How does a binder hold on to a surface where charged and greasy side chains lie side by side? This site on a YbjN domain-containing protein from Alphaproteobacteria is built mostly from strands, with acidic and basic groups scattered among aromatic and aliphatic ones. Covering it means displacing water from both kinds of chemistry. The binder here is a nanobody, with three loops, CDR1 to CDR3, carried on a framework. All structures and effects on binding described here are computed estimates, and none has been tested by experiment.

Target sequence: MTVLNLSSDVSSDLPIDIVEQFVTGQGWHFRRVEDDEMAAEFRGKWCDYSLHFCWSQELSAFHFTCAFDIKIPVHKESEVSALLSLVNDRLWLGHFLIWQDEGIPMYRYSMPLRGSGISYEQIEDLMQTALAECEKYYPTFQYVVWGDKKPKDAVEAAISDPIGEA

Starting nanobody: EVQLVESGGGLVQPGGSLRLSCAASGSISGMFWWAWYRQAPGKGRELVAGINLFERTYYADSVKGRFTISRDNAKNTLYLQMNSLRPEDTAVYYCAFPRLSREDIRFKRYWGQGTLVTVSS

Predicted starting complex, target first:
């Protein structure tokens, strides 16, 4: 005898509610600062990355950033800009930029959600992808900012090492 | 709407200390990174120190080891303890934070009115 599955319609959760489920499951330190905004930390190989999540009702868009603990001196901005071009060319999802107000490199991803919601699996895939890219390319920012490497050499060094420094 | 009010500036001799405060009124959601900036006469505004909600800190090289940033989230107050002050620390000090605008998903920096610090003999 087959039991019929009765499912209720699942009302769309706010995207930040789903993010909270994910970061809670990971055991990450986080603070829900509003219904539509959350801050978290990811302890990575190179630093404690600062994560920021936002839902914009006005744009129907989800927004994510991952900021590094590197401060780019003004005289290095041109070289870091060249680095960004090389690194971003290799990304499947999101992009790195300089957070101009703070002079900090960060990863950014935005997704419009009109006509749909966002699933837990989409958040999971985004976070796994974004953090892997941050871990892979964080050393290139160190090499350029602290090590005076040319951007091309910095990328080559990061690519030749399995996830990190030599 | 958030308003920022700095206090604690003044005149001090070289080697002296001051403690700056920045009181915020309103929502703290945009204060994930809260920072002190300064502007010396005839110069652009520069970042001095920053602190996030988890108390991770950043310092400019020129002040590292002499200045300490801290925050009290319960009081919505940001502090800058300035020790071993030098004449080149003379500036108007501003507190600021980036706030994400939901309308266009861009970080915009919001400023206090500033407090003057003068270091001279």
């Amino acid at each position: 005898m087959t039991v019929l599955n009765l499912s209720s319609d699942v009302s769309s959760d706010l995207p930040i509610d789903i993010v909270e489920q994910f970061v809670t499951g990971q055991g990450w330190h986080f603070r829900r600062v509003e219904d539509d905004e959350m801050a978290a930390e990811f302890r990575g190989k190179w630093c404690d990355y600062s994560l920021h999540f936002c839902w914009s009702q006005e744009l129907s868009a989800f927004h994510f950033t991952c900021a590094f603990d590197i401060k780019i001196p003004v005289h290095k901005e041109s070289e870091v800009s060249a680095l960004l071009s090389l690194v971003n060319d290799r990304l499947w999802l999101g992009h790195f930029l300089i957070w101009q107000d703070e002079g900090i490199p960060m990863y950014r991803y935005s997704m419009p959600l009109r006509g749909s919601g966002i699933s837990y699996e989409q958040i999971e895939d985004l976070m796994q992808t974004a953090l892997a890219e941050c871990e892979k390319y964080y050393p290139t920012f160190q090499y350029v900012v602290w090590g005076d490497k040319k951007p091309k050499d910095a990328v080559e060094a990061a690519i030749s090492d399995p996830i990190g420094e030599a | 709407e958030v308003q920022l009010v700095e206090s604690g500036g003044g005149l001090v001799q070289p080697g002296g200390s001051l403690r700056l405060s920045c009181a915020a009124s309103g929502s703290i959601s945009g204060m994930f990174w809260w920072a002190w900036y300064r502007q010396a006469p005839g110069k652009g505004r520069e970042l001095v120190a920053g602190i996030n909600l988890f108390e991770r800190t950043y310092y400019a090289d020129s002040v590292k080891g002499r200045f300490t940033i801290s925050r009290d989230n319960a009081k919505n107050t940001l502090y800058l303890q300035m020790n071993s002050l030098r004449p080149e620390d003379t500036a108007v000090y501003y507190c600021a934070f980036p706030r994400l605008s939901r309308e266009d998903i861009r970080f915009k920096r919001y400023w206090g009115q500033g407090t003057l610090v003068t270091v001279s003999s």

Residues are numbered sequentially along each chain, not by an antibody convention. Each variant is made from the best design so far and compared with it.

What does Arg56Tyr do in the binder's CDR2?

Result: Predicted binding is much weaker. Arg56 forms salt bridges with the target's Glu41 and Asp48, although it also lies near the target's positively charged Arg43. With tyrosine, no reliable bound arrangement emerges. A neutral ring cannot form salt bridges, which suggests that pairing with the acids outweighs any repulsion from Arg43.

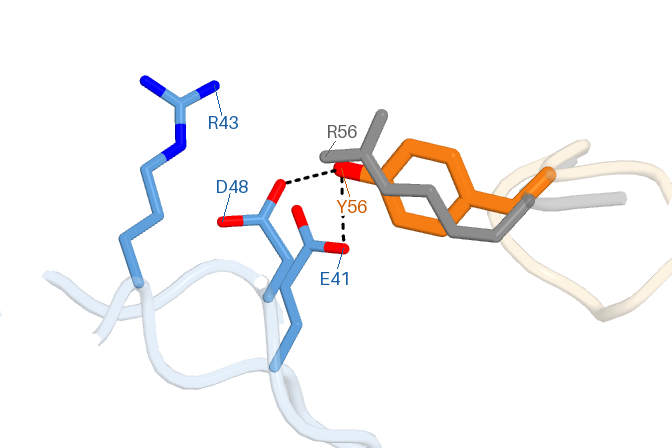
Arg56Tyr, with the old side chain in gray, the new one in orange, and target Glu41, Arg43 and Asp48 in blue. Only one of the repeated predictions is pictured each time, with dashes for its possible hydrogen bonds; the text goes by what most predictions agree on, which may be fewer bonds.

What happens with Arg109Pro, in CDR3?

Result: The mutation is predicted to be severely damaging. Arg109 rests against the target's Asp101 and forms a salt bridge with it, whereas the proline variant cannot be placed with confidence. Proline both removes the charge and restricts the backbone, and either could be responsible.

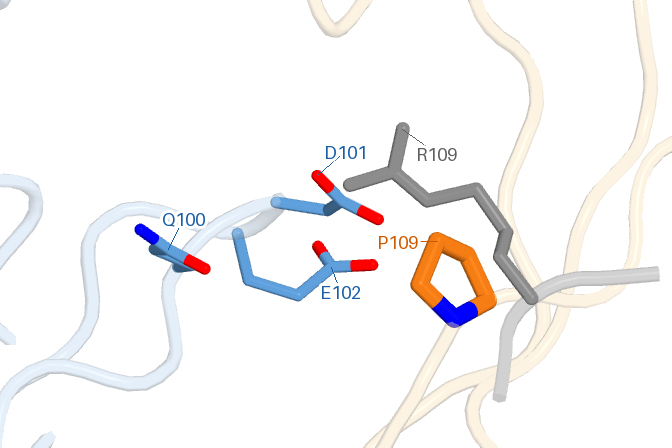
Arg109Pro beside target Gln100, Asp101 and Glu102.

How does the binder fare with Ser29Tyr in CDR1 and Tyr58Ala in CDR2 together?

Result: Predicted binding is weaker, so the starting design stays. Binder Ser29 lies against target Glu34, and binder Tyr58 against target Lys71. The variant's position on the target is uncertain. Added bulk at 29 or the missing ring at 58 might explain the loss, but their effects cannot be separated.

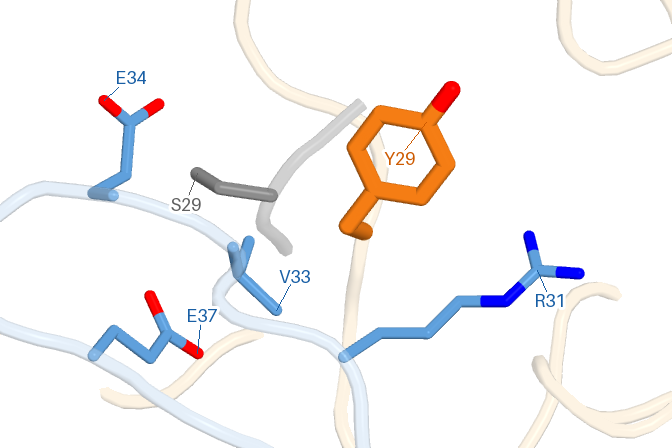
Ser29Tyr with target Arg31, Val33, Glu34 and Glu37.

What comes of exchanging one isomer for another in CDR3, with Ile105Leu?

Result: Predicted binding is stronger, and Leu105 is carried forward. Like isoleucine, leucine nestles against the target's Ser56, Leu59 and His63, but now there is also a backbone hydrogen bond to target Arg108. Moving the side-chain branch one carbon outward may let the loop settle where that bond can form while keeping its nonpolar packing.

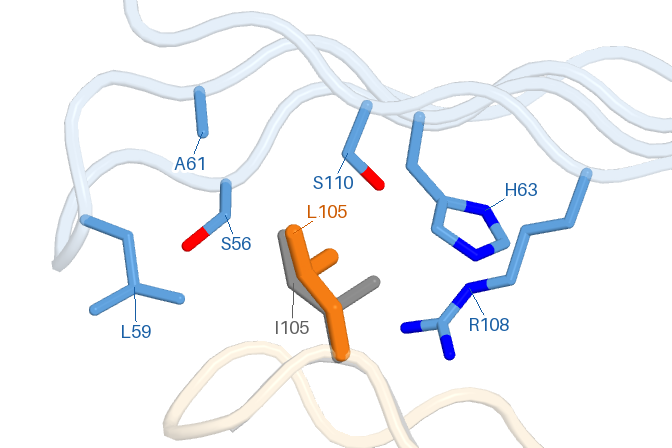
Ile105Leu among target Ser56, Leu59, His63 and Arg108.

And if the same position turns polar, with Leu105Asn?

Result: This variant is predicted to bind far more weakly. Leucine's packing and backbone hydrogen bond give way to a complex with no dependable geometry. Asparagine is roughly leucine's size, but its amide is costly to take out of water and probably suits the space beside target Leu59 poorly.

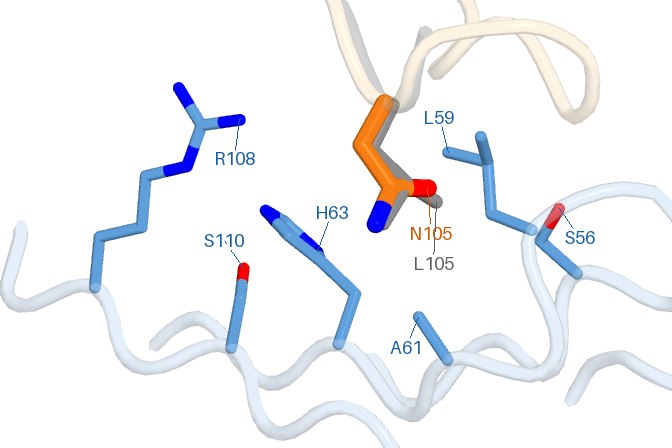
Leu105Asn among target Ser56, Leu59, His63 and Arg108.

Further along CDR3, what is the effect of Phe107Arg?

Result: Predicted binding is much weaker. Phe107 sits against the target's Trp99 and Met106, an aromatic ring and a sulfur-containing chain that are both natural partners for a phenyl group. The arginine variant has no convincing placement, plausibly because it brings a charge to a hydrophobic patch.

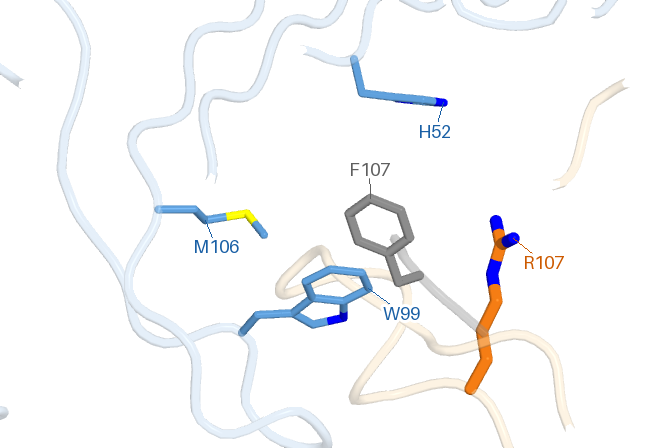
Phe107Arg, laid onto the earlier design's pose, with target His52, Trp99 and Met106.

How does a smaller side chain in CDR3 perform, in Leu105Ala?

Result: The change is predicted to be damaging, and leucine stays. Alanine still touches target His63 but loses Ser56, Leu59 and the backbone hydrogen bond to Arg108. The penalty is milder than with asparagine, suggesting that underfilling this space costs less than putting a polar group in it.

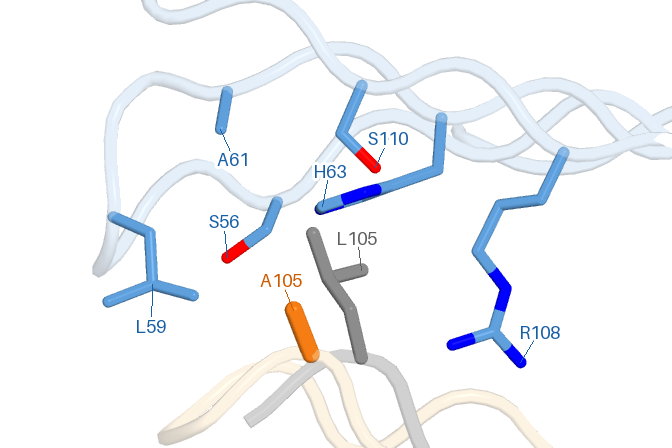
Leu105Ala with target Ser56, Leu59, His63 and Arg108.

What follows from enlarging two CDR2 residues, with Asn52Gln and Phe54Trp?

Result: The pair gives weaker predicted binding. Binder Asn52 only grazes target Glu41 and Ser50, and glutamine grazes just Ser50. Binder Phe54 spreads across the target's His29, Phe30, Arg31, Ala39, Ala40 and Glu41, whereas the larger tryptophan loses Arg31 and Ala39.

Nearby, binder Arg56 moves away from target Arg43 but trades its salt bridge with Asp48 for a hydrogen bond to that residue's backbone, and binder Arg71 approaches the like charge of target Arg31. The added bulk seems to reseat the loop, though neither mutation can be blamed alone.

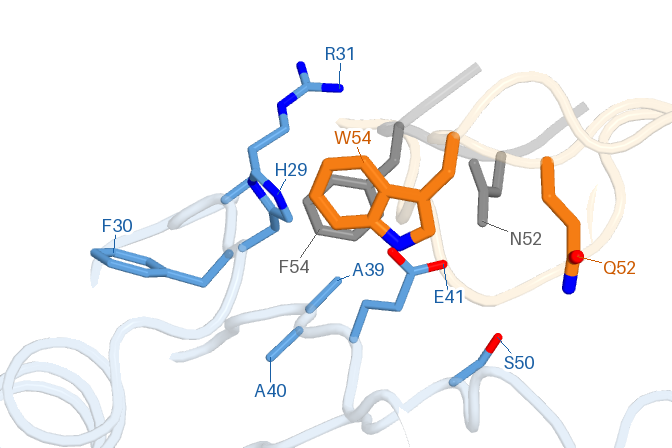
Asn52Gln and Phe54Trp with target His29, Phe30, Arg31, Ala39, Ala40, Glu41 and Ser50.

What about Gly30Tyr in CDR1 combined with Glu103Ala in CDR3?

Result: The combination is predicted to be advantageous, and both mutations join the best design so far. Binder Gly30 skims target Val33 and Glu37, and tyrosine adds only a light touch on Glu34. Binder residue 103 brushes target Glu58 and Leu59 before and after. Elsewhere, the binder's framework Leu47 gains contact with target Lys71, and binder Asn52 gains a hydrogen bond to target Ser50. Removing a negative charge near Glu58 may help, but the credit cannot be assigned to either mutation.

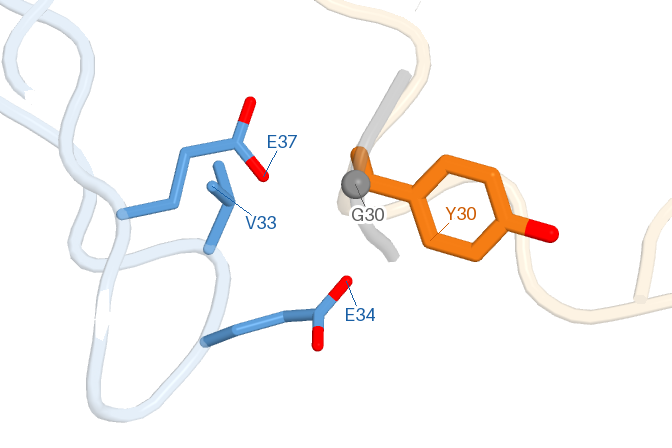
Gly30Tyr near target Val33, Glu34 and Glu37.

How do Tyr30Thr in CDR1 and Arg109Gln in CDR3 act together?

Result: Predicted binding becomes much weaker. Tyr30 is only at the fringe of the interface, while Arg109 by now forms salt bridges with both target Asp101 and Glu102. The variant yields no trustworthy complex. The lost charge is the likelier cause, although this pair alone cannot show it.

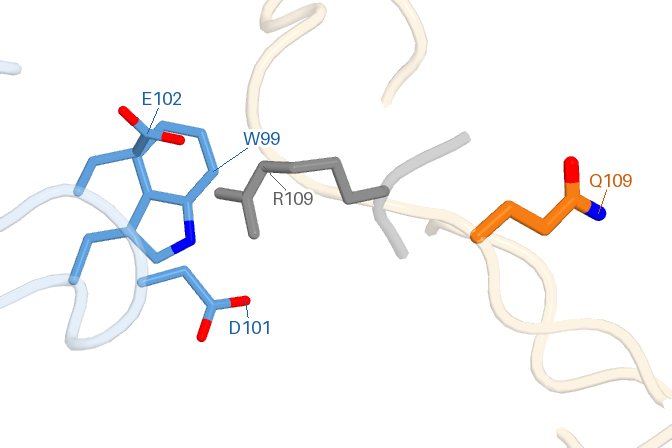
Arg109Gln with target Trp99, Asp101 and Glu102.

What does CDR2 make of Asn52Arg together with Phe54Trp?

Result: These mutations are predicted to be severely damaging. Arginine keeps asparagine's hydrogen bond to target Ser50. Tryptophan gains one to target Glu41, but of phenylalanine's broad footprint it retains only His29 and Glu41.

The binder's Ser27 and Ser29 pick up hydrogen bonds to target Glu34 and Glu37, respectively, while its framework loses the bond from Tyr37 to target Glu102 and the contact of Leu47 with target Lys71. The new hydrogen bonds apparently do not repay these losses.

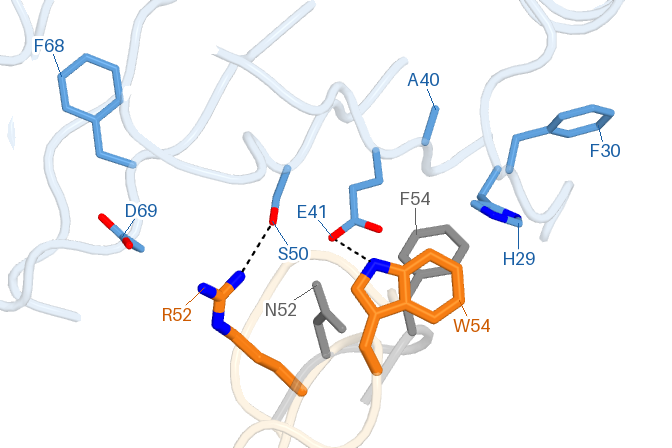
Asn52Arg and Phe54Trp with target His29, Phe30, Ala40, Glu41 and Ser50.

What does Arg109Gln do by itself?

Result: Predicted binding is far weaker. Where arginine pairs with target Asp101 and Glu102, glutamine leaves the binder without a well-defined position. Glutamine can form hydrogen bonds and lacks proline's backbone constraint, so the two substitutions together point to a need for arginine's positive charge and reach at this acidic loop.

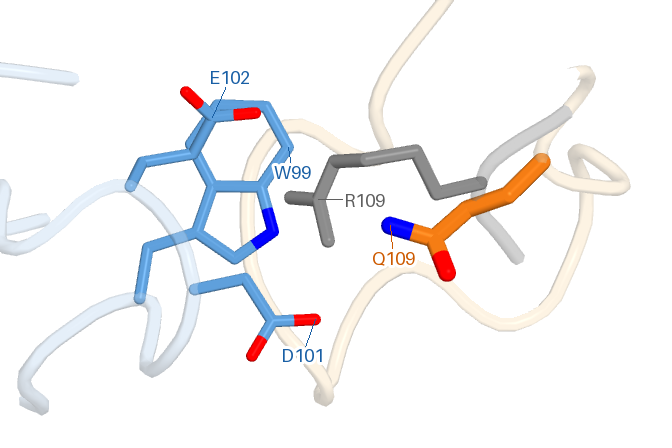
Arg109Gln, laid onto the earlier design's pose, beside target Trp99, Asp101 and Glu102.

And what does Tyr30Thr do by itself?

Result: Predicted binding is stronger, and Thr30 is kept. Tyrosine lightly touches target Val33, Glu34 and Glu37, and threonine just as lightly touches Arg31 and Val33, so the contacts do not explain the gain. The single mutations do clarify the earlier pair, in which Arg109Gln masks a favorable change.

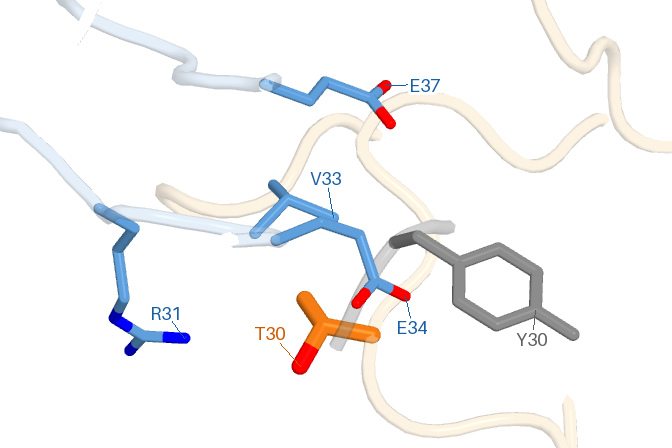
Tyr30Thr near target Arg31, Val33, Glu34 and Glu37.

What happens when Phe54Leu in CDR2 accompanies Arg109Gln in CDR3?

Result: Much weaker binding is predicted. The variant replaces both the ring lying across the target's His29 to Arg31 and Ala39 to Glu41 and the charge that pairs with its Asp101 and Glu102. No reliable complex is obtained. Because Arg109Gln is already very damaging alone, this says little about leucine.

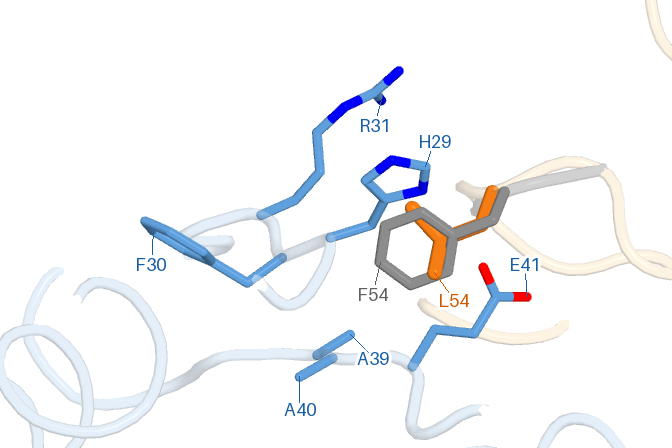
Phe54Leu, laid onto the earlier design's pose, with target His29, Phe30, Arg31, Ala39, Ala40 and Glu41.

How, then, does Phe54Leu fare alone?

Result: It is predicted to be severely damaging. Leucine reaches target His29 and Glu41 but loses Phe30, Arg31, Ala39 and Ala40. Binder Leu47 also comes away from target Lys71 and Glu102, and the departure of binder Arg56 from target Arg43 does not compensate. Hydrophobicity alone seems insufficient. Since both leucine and tryptophan cover less of this patch, phenylalanine's particular size and flat shape probably matter.

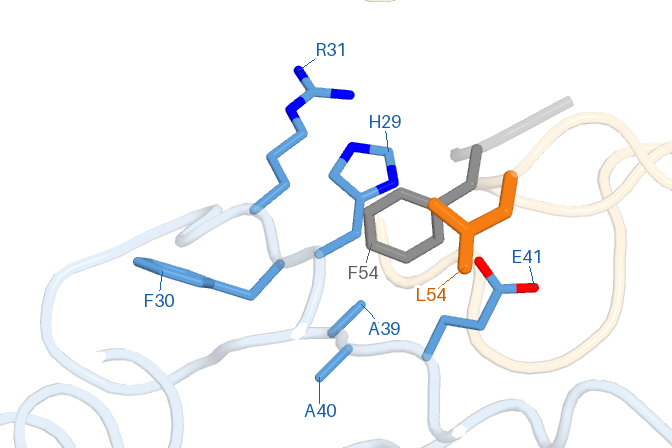
Phe54Leu with target His29, Phe30, Arg31, Ala39, Ala40 and Glu41.

Next door in CDR2, what does Leu53Ile change?

Result: The mutation is predicted to be tolerated, with binding about the same, and the best design so far keeps leucine. Either isomer leans on target Arg31, so this contact appears indifferent to where the side chain branches.

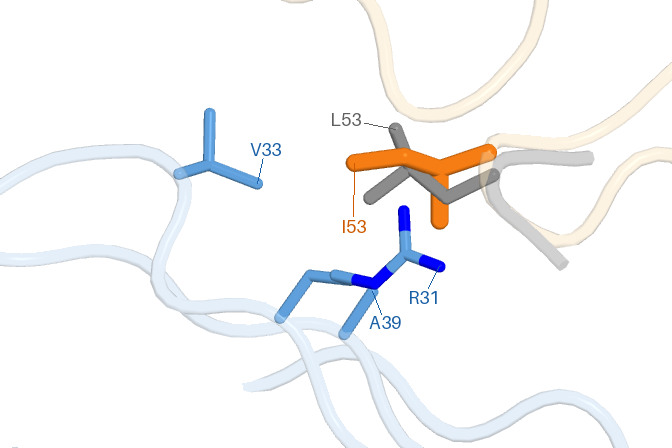
Leu53Ile beside target Arg31, Val33 and Ala39.

What if Leu53Ile comes with Trp33Asp in CDR1?

Result: Predicted binding is weaker, and neither mutation is kept. Ile53 again meets target Arg31. Binder Trp33 lies against the target's Trp99, Glu102 and Ile104, whereas aspartate makes no lasting contact. Binder Leu47 also loses target Lys71 and Glu102, and binder Tyr58 loses target Asp69. Since Leu53Ile alone is neutral, Trp33Asp is the probable cause, replacing a broad ring with a short acid near the target's own Glu102.

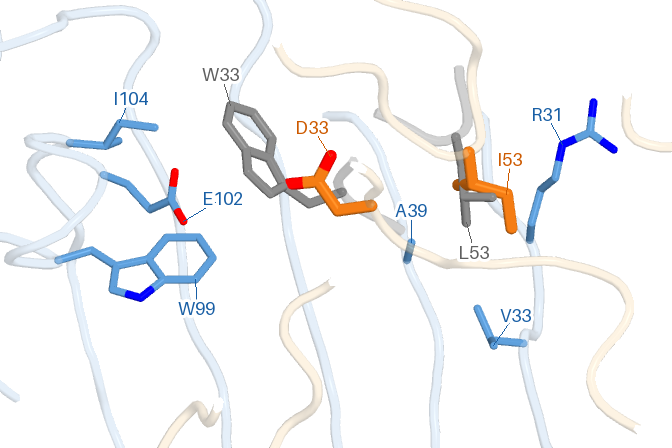
Trp33Asp and Leu53Ile with target Arg31, Val33, Ala39, Trp99, Glu102 and Ile104.

The best design overall carries Gly30Thr, Glu103Ala and Ile105Leu. Its predicted binding is much stronger than that of the starting nanobody, and its interface is modeled with confidence.

Final nanobody: EVQLVESGGGLVQPGGSLRLSCAASGSISTMFWWAWYRQAPGKGRELVAGINLFERTYYADSVKGRFTISRDNAKNTLYLQMNSLRPEDTAVYYCAFPRLSRADLRFKRYWGQGTLVTVSS

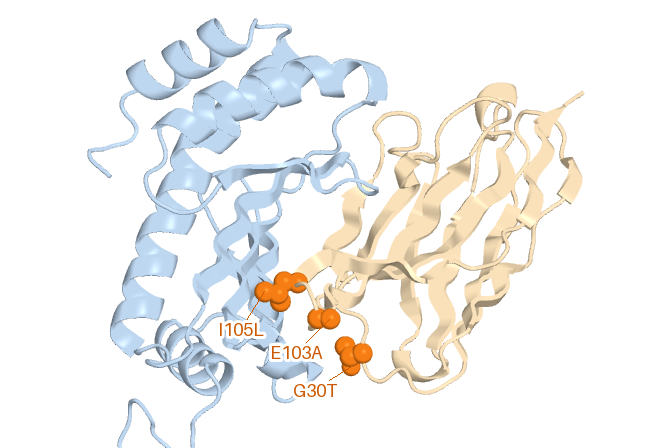
The whole final complex, with the target in pale blue, the binder in pale orange and the side chains that differ from the start as orange spheres.

So what does this target want from a binder? The predictions favor arginines facing its acidic groups, with binder Arg56 at target Glu41 and Asp48, and binder Arg109 at target Asp101 and Glu102. Binder Arg102 pairs similarly with target Asp36 and Glu37, although no variant tests it.

Between these charges, they favor nonpolar side chains of well-matched shape. On the binder, that means phenylalanine at 54 over the patch around target Phe30 and Ala40, Trp33 and Phe107 around target Trp99, and leucine at 105 beside target Leu59 and His63. At the margins, threonine is preferred to tyrosine at binder position 30, position 53 accepts leucine or isoleucine, and alanine at 103 is supported only as part of a pair.

The predictions argue against neutralizing binder Arg56 or Arg109, putting polar or charged groups at 33, 105 or 107, shortening Leu105, and exchanging Phe54 for leucine. Tryptophan at 54 also looks unfavorable, though it appears only alongside changes at 52.